Biochemist: Our target is ISCU, the scaffold protein on which iron-sulfur clusters are assembled. The site is mostly a patch of strands and neighbouring loops, and the starting design is a 78-residue minibinder.

Target sequence: MAALRITGGRAVAALLRPGLMGLADPTAGYHKKVVDHYENPRNVGSLDKSAKNVGTGLVGAPACGDVMKLQVEVDKNGKIIDARFKTFGCGSAIASSSLATEWIKGKTVDEALKIRNTDIAKELCLPPVKLHCSMLAEDAIRAALADYKLKQDPKKEEPEKKAAKA

Starting binder: GDHDEEEEEDLEMLRFLLKIQQRRALRAKRRNEREFRRQVRRMFRTLKRRGRQFGISDKTVREFFFENAEDDFVAVIQ

The predicted pose of the binder on its target:
Amino acid sequence: MAALRITGGRAVAALLRPGLMGLADPTAGYHKKVVDHYENPRNVGSLDKSAKNVGTGLVGAPACGDVMKLQVEVDKNGKIIDARFKTFGCGSAIASSSLATEWIKGKTVDEALKIRNTDIAKELCLPPVKLHCSMLAEDAIRAALADYKLKQDPKKEEPEKKAAKA
Amino acid sequence: GDHDEEEEEDLEMLRFLLKIQQRRALRAKRRNEREFRRQVRRMFRTLKRRGRQFGISDKTVREFFFENAEDDFVAVIQ
Repeated sequence: MAALRITGGRAVAALLRPGLMGLADPTAGYHKKVVDHYENPRNVGSLDKSAKNVGTGLVGAPACGDVMKLQVEVDKNGKIIDARFKTFGCGSAIASSSLATEWIKGKTVDEALKIRNTDIAKELCLPPVKLHCSMLAEDAIRAALADYKLKQDPKKEEPEKKAAKA
Repeated sequence: GDHDEEEEEDLEMLRFLLKIQQRRALRAKRRNEREFRRQVRRMFRTLKRRGRQFGISDKTVREFFFENAEDDFVAVIQ
């Protein structure tokens, strides 16, 4: 159901009550940044996956049913000027992908490739049982950037890019 | 327009989830058929839960599953 997005905080609050009351409670296992990112995710949405300057990463963890789609828009200088995500998953998966999009905006492709799952896990204070969420976010970044790079190789002879250089 | 494009993207994410889960369940099938059926039913519940997360009805997820899953998986759910 679209309740998480259409009803905004109300649907999220309803889904949070039965299973996430322990997460929203001040328990030792949960960090406020995780709660913030899953209640107020940044950069939710999508970009045109057919665009040459858009890279799309689609990764998943079959056991838990988490799927992350992360997309980057890269300008002619190799700088990530927009990043969007959509995640089927738990709060830690949503928080990890939300943080990842926040961190890679404004970075070059090479800088974004340096982001590691351990950086994400440390920032979100993820407990060991949730570390796979940060790994999935790193995998999503790498997949998106790999897709972008692949698109550039077949497109070296594009007429409009040659005209722009002239 | 926008509703159709967004729903199609969500279905692509479900298709990807279905794909990786079927690969996992097929590996479990080598161990025994009862465990395979258990995992397929769990897989189907997970697909419905993720569909709901994006406003896709259980009916639509069921139709999607029958159209996209391999025959061995469909047989378990029918």

How do the two meet?

Structural biologist: Every structure and outcome here reflects a computed view of the interface, with nothing measured at the bench. The binder's first two helices face the site. There the target offers nonpolar surface at L58, V59, V67 and F88, a loop around P62, the lysines K49, K69 and K86, and the acidic D66.

Biochemist: Each trial mutates the best binder so far, the parent, and is compared with it. What does E12K do?

Structural biologist: It is predicted to weaken binding greatly. E12, on helix 1, forms a salt bridge with the target's K49, whereas the lysine variant cannot be placed reliably. Turning an attraction into a repulsion is the likely cause, and E12 stays.

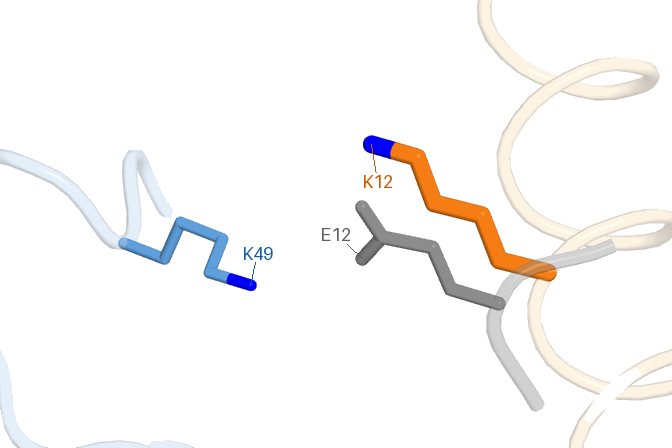
E12K beside target K49, with the old side chain in gray, the new one in orange and the target in blue. Each close-up shows one of several predicted models, with close polar atoms joined by dashes; the text goes by what most predictions agree on, which may be fewer bonds.

Biochemist: What about Q21M, further along that helix?

Structural biologist: The predicted effect is positive, and this becomes the parent. Q21 rests against the target's P62 and hydrogen-bonds to its backbone. Methionine gives up the bond but keeps the packing, which suggests that a nonpolar partner suits the proline ring better.

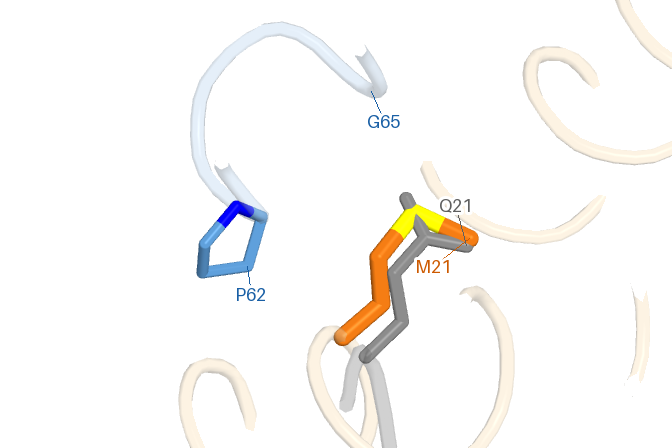
Q21M with target residues P62 and G65.

Biochemist: And its neighbour, with I20W?

Structural biologist: That is predicted to impair binding severely. I20 lies against the target's G60 and P62. Tryptophan keeps only P62, and the binder's R24 also loses touch with target A63. The large ring system probably cannot sit so close to the target's backbone.

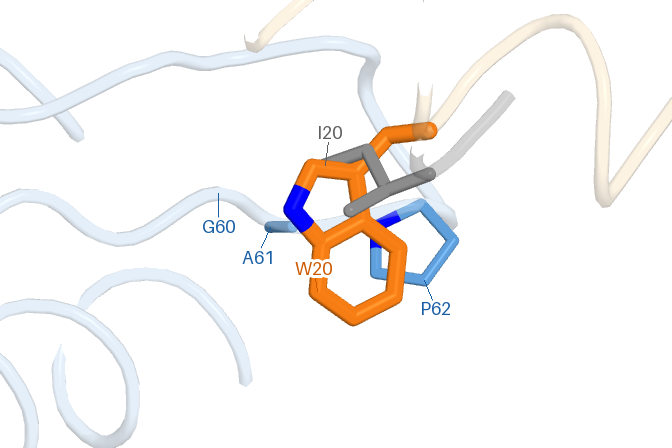
I20W with target residues G60, A61 and P62.

Biochemist: How does D10N fare?

Structural biologist: It is predicted to improve binding and is carried forward. On helix 1, the salt bridge from D10 to the target's K86 becomes a hydrogen bond from asparagine, while the binder's E9 gains a salt bridge to that lysine. Removing one charge from this acidic stretch may let its neighbour engage more readily.

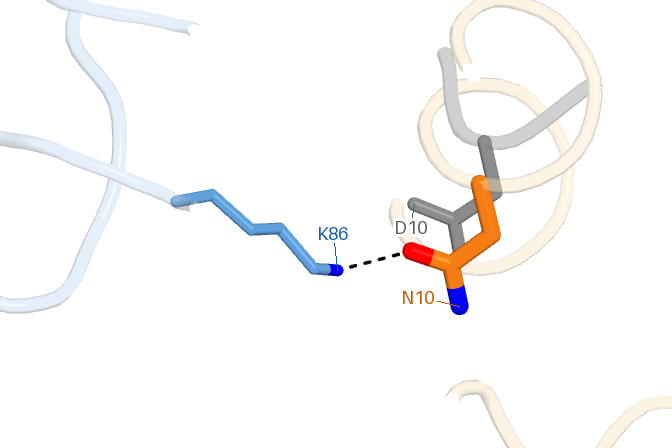
D10N with target residue K86.

Biochemist: On helix 2, what comes of F54L?

Structural biologist: This mutation is predicted to strengthen binding, so it joins Q21M and D10N in the parent. F54 touches the target's K86 and F88. Leucine touches only F88, but the binder's L17 now reaches that ring too. Perhaps the smaller side chain lets both helices settle around it.

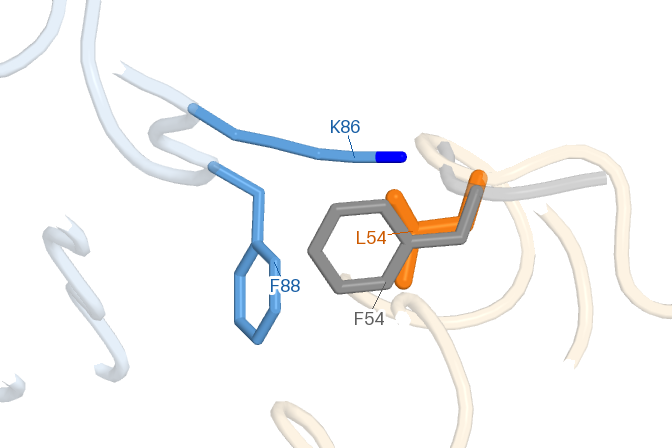
F54L with target residues K86 and F88.

Biochemist: E9D keeps the charge on a shorter side chain. What happens?

Structural biologist: The predicted effect is negative, so E9 remains. In the parent, this helix 1 glutamate pairs with the target's K69 and lies against K86. Aspartate forms salt bridges with both, so the contacts don't readily explain the decline.

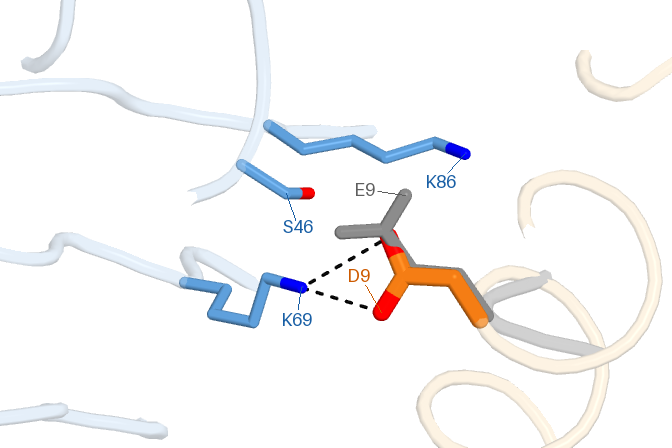
E9D with target residues S46, K69 and K86.

Biochemist: Back at position 20, what does I20L do?

Structural biologist: Predicted binding is essentially unchanged, and the parent keeps isoleucine. Leucine covers the same target residues, G60 and P62, although the binder's M13 slips away from target K69. Together with the tryptophan trial, this suggests that size matters more here than branching.

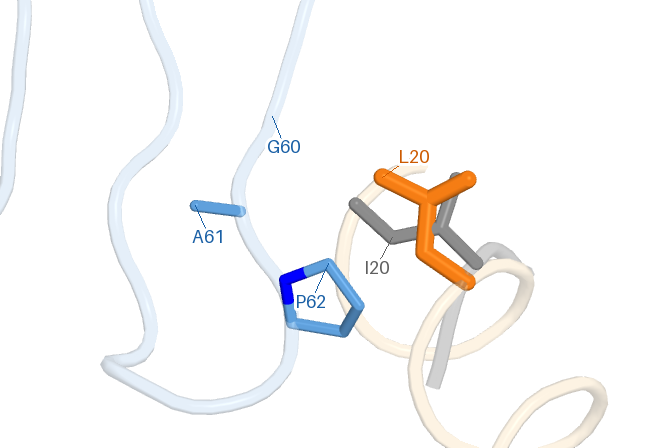
I20L with target residues G60, A61 and P62.

Biochemist: And R24L, a helical turn further on?

Structural biologist: The predicted effect is neutral, and R24 stays. Arginine and leucine both lean on P62 and A63 in the target's loop. The position seems to supply packing surface, with little need for the charge.

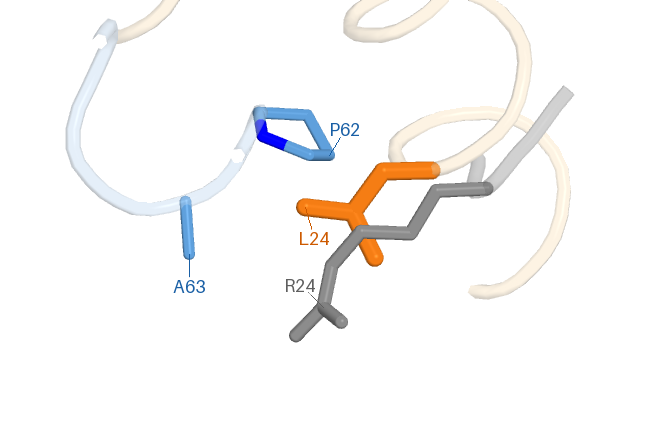
R24L with target residues P62 and A63.

Biochemist: How does the M13I trial turn out?

Structural biologist: It is predicted to weaken binding sharply. From helix 1, M13 spans the target's V67, K69, K86 and F88, while isoleucine reaches only V67 and F88. The binder's E9 gains a hydrogen bond to target S46, but its N10 loses the one to K86, and its L17 and Q53 come off F88. Methionine's long, flexible chain appears to fit where a shorter, branched one unsettles the surroundings.

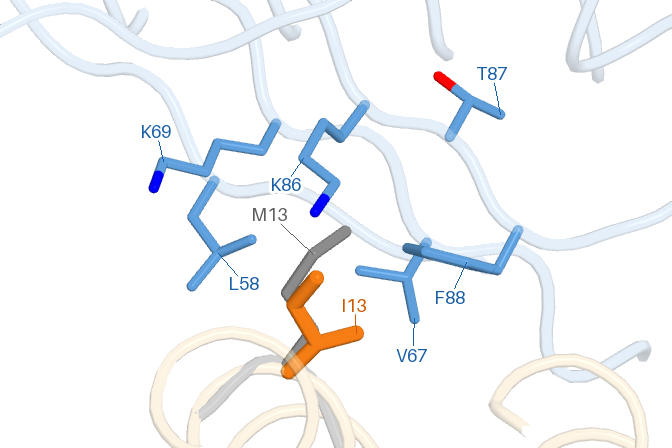
M13I with target residues L58, V67, K69, K86, T87 and F88.

Biochemist: What about Q39E?

Structural biologist: It makes little difference to predicted binding and is not kept. Neither glutamine nor glutamate makes a lasting contact with the target from this part of helix 2, which is consistent with that result.

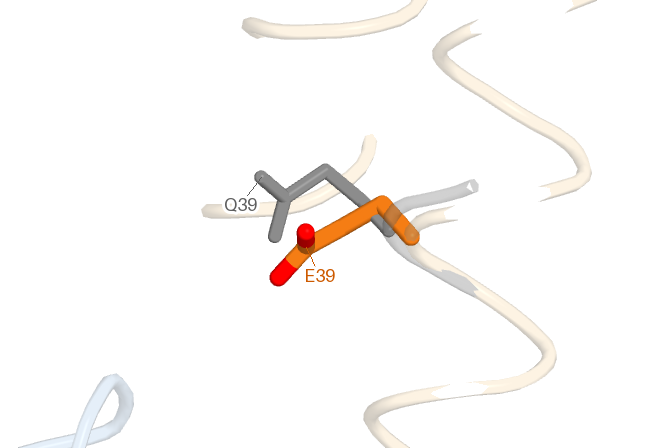
Q39E, with no target residue near enough to be drawn.

Biochemist: Staying on helix 2, what does Q53N do?

Structural biologist: This is predicted to impair binding. Q53 sits against the target's F88 and hydrogen-bonds to the backbone of G89. Asparagine has the same amide but holds neither contact, presumably because it is one carbon too short.

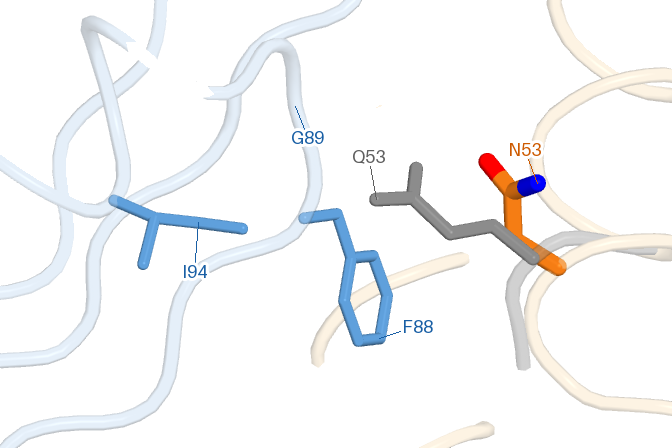
Q53N with target residues F88, G89 and I94.

Biochemist: And R50Y, on the same helix?

Structural biologist: The predicted effect is strongly negative. R50 forms a salt bridge with the target's D66, hydrogen-bonds to the backbone of C64 and G65, and lies along G65, F88 and G89. Tyrosine retains the G65 and F88 interactions but loses the rest. On helix 1, the binder's E9, M13 and L17 also lose their packing against target K86, V67 and F88, respectively. A hydroxyl seems a poor substitute for arginine's charged tip, which can donate hydrogen bonds in several directions.

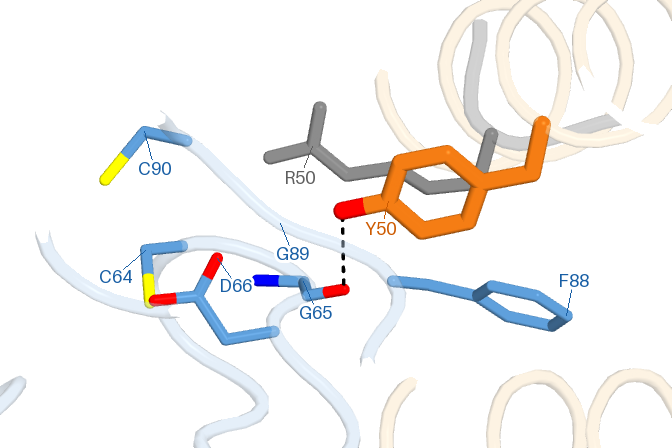
R50Y with target residues C64, G65, D66, F88, G89 and C90.

Biochemist: L17I only moves a branch point. What is the outcome?

Structural biologist: It is predicted to weaken binding. L17, on helix 1, nestles against the target's G65, V67 and F88. Isoleucine keeps G65 and V67 but misses F88, and the binder's Q53 loses that ring as well. Branching next to the backbone may leave too little bulk where F88 lies.

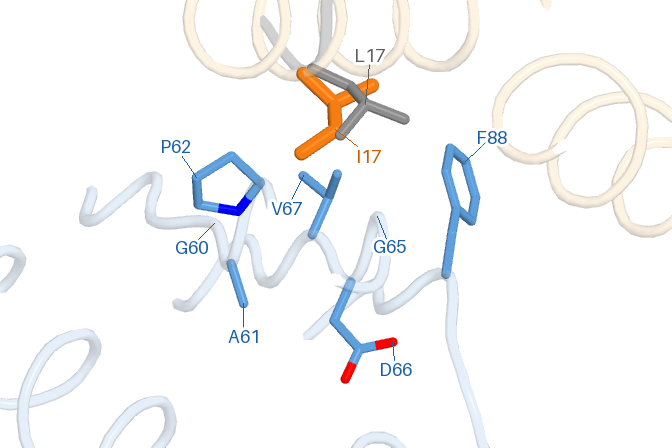
L17I with nearby target residues, including G65, V67 and F88.

Biochemist: What about L17V?

Structural biologist: The predicted effect is negative, and this time large. In place of leucine's fit against target G65, V67 and F88, there is no dependable bound arrangement to inspect. Valine branches like isoleucine and is smaller still, so it plausibly leaves more of this space unfilled.

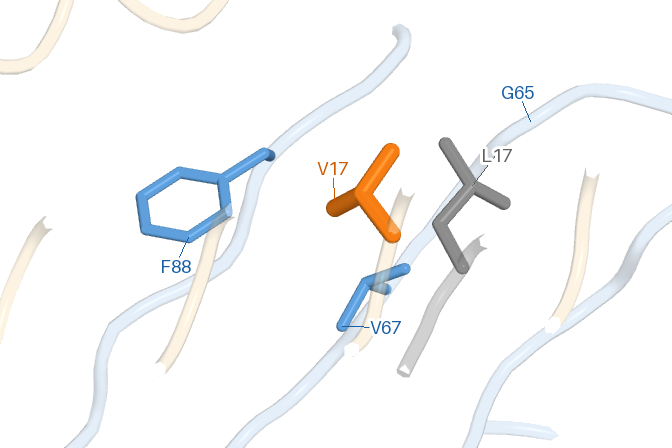
L17V with target residues G65, V67 and F88.

Biochemist: How does R50E compare with the parent?

Structural biologist: It is predicted to impair binding greatly. The variant's position on the target is uncertain, so any explanation is an inference from the parent. Glutamate would bring a negative charge toward the target's D66, and it could not donate arginine's hydrogen bonds to the backbone of C64 and G65.

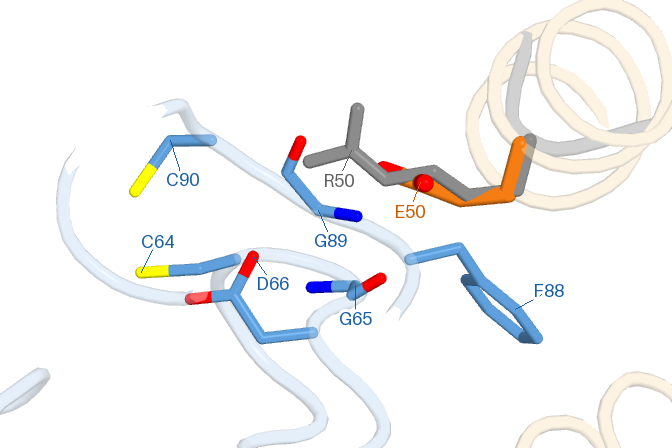
R50E, overlaid on the parent's pose, with target residues C64, G65, D66, F88, G89 and C90.

Biochemist: And Q53T?

Structural biologist: Here the predicted effect is negative. Threonine does not maintain glutamine's contacts with the target's F88 and G89, and the binder's L17 also parts from F88. As with asparagine, a polar group seems insufficient without the reach.

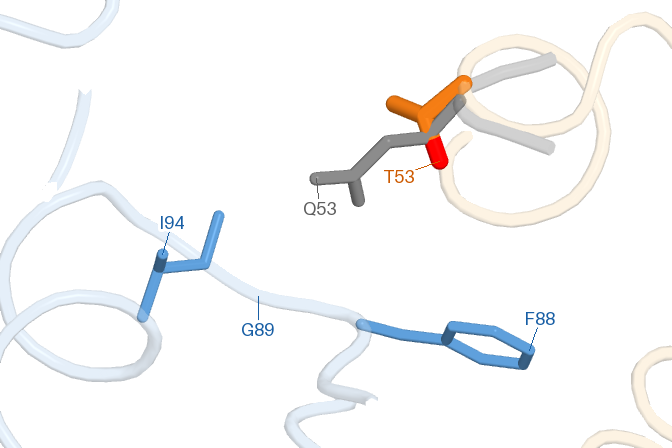
Q53T with target residues F88, G89 and I94.

Biochemist: What does L17R do?

Structural biologist: Arginine there is predicted to weaken binding drastically, so L17 stays. No trustworthy placement emerges for this variant. Leucine's surroundings on the target, G65, V67 and F88, are largely nonpolar, and burying a long, charged side chain among them is probably costly.

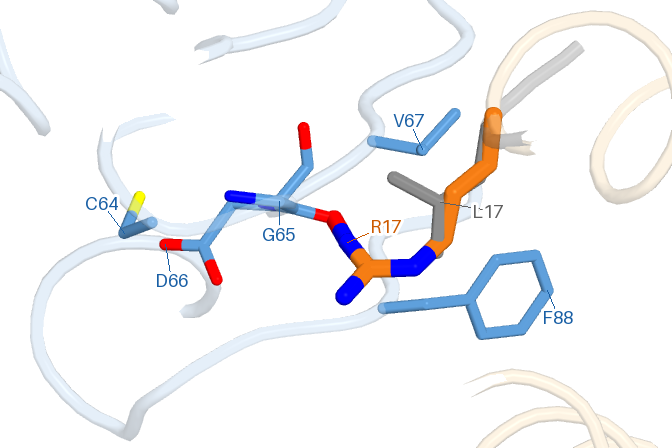
L17R with target residues C64, G65, D66, V67 and F88.

Biochemist: Which design comes out best overall?

Structural biologist: The one carrying D10N, Q21M and F54L. Together these mutations are predicted to improve binding greatly over the start, and the interface is modelled with confidence.

Its sequence is: GDHDEEEEENLEMLRFLLKIMQRRALRAKRRNEREFRRQVRRMFRTLKRRGRQLGISDKTVREFFFENAEDDFVAVIQ

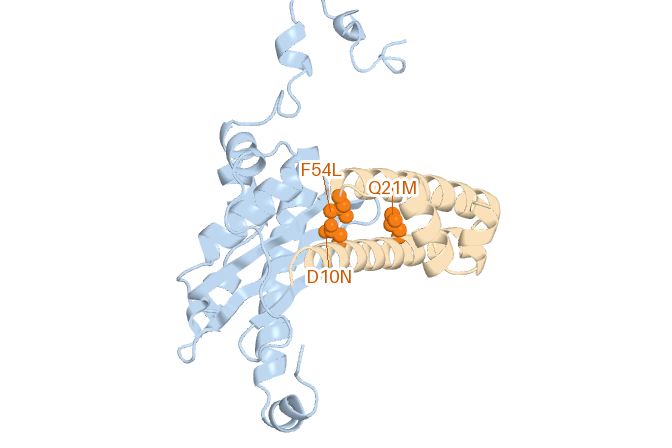
The final complex, with the target in pale blue, the binder in pale orange and the side chains from D10N, Q21M and F54L as orange spheres.

Biochemist: So what does this target want from a binder?

Structural biologist: The predictions favor a closely fitted nonpolar centre over the target's V67 and F88, with the binder supplying flexible methionine at 13 and leucine at 17 and 54. Its L14 and F16 also pack in this area, though no trial tests them. Toward the target's P62 loop, they favor isoleucine or leucine at binder position 20 and methionine at 21, while 24 accepts arginine or leucine.

Around that centre, they favor polar side chains of matching charge and length. On helix 2, R50 engages the target's D66 and nearby backbone, and Q53 reaches target G89. On helix 1, E9 and E12 pair with target K69 and K49, and neutral N10 meets target K86.

The changes to avoid in the binder, going by the predictions, are reversed charges at 12 or 50, tyrosine at 50, tryptophan at 20, arginine at 17, branching next to the backbone at 13 or 17, and shorter side chains at 9 or 53.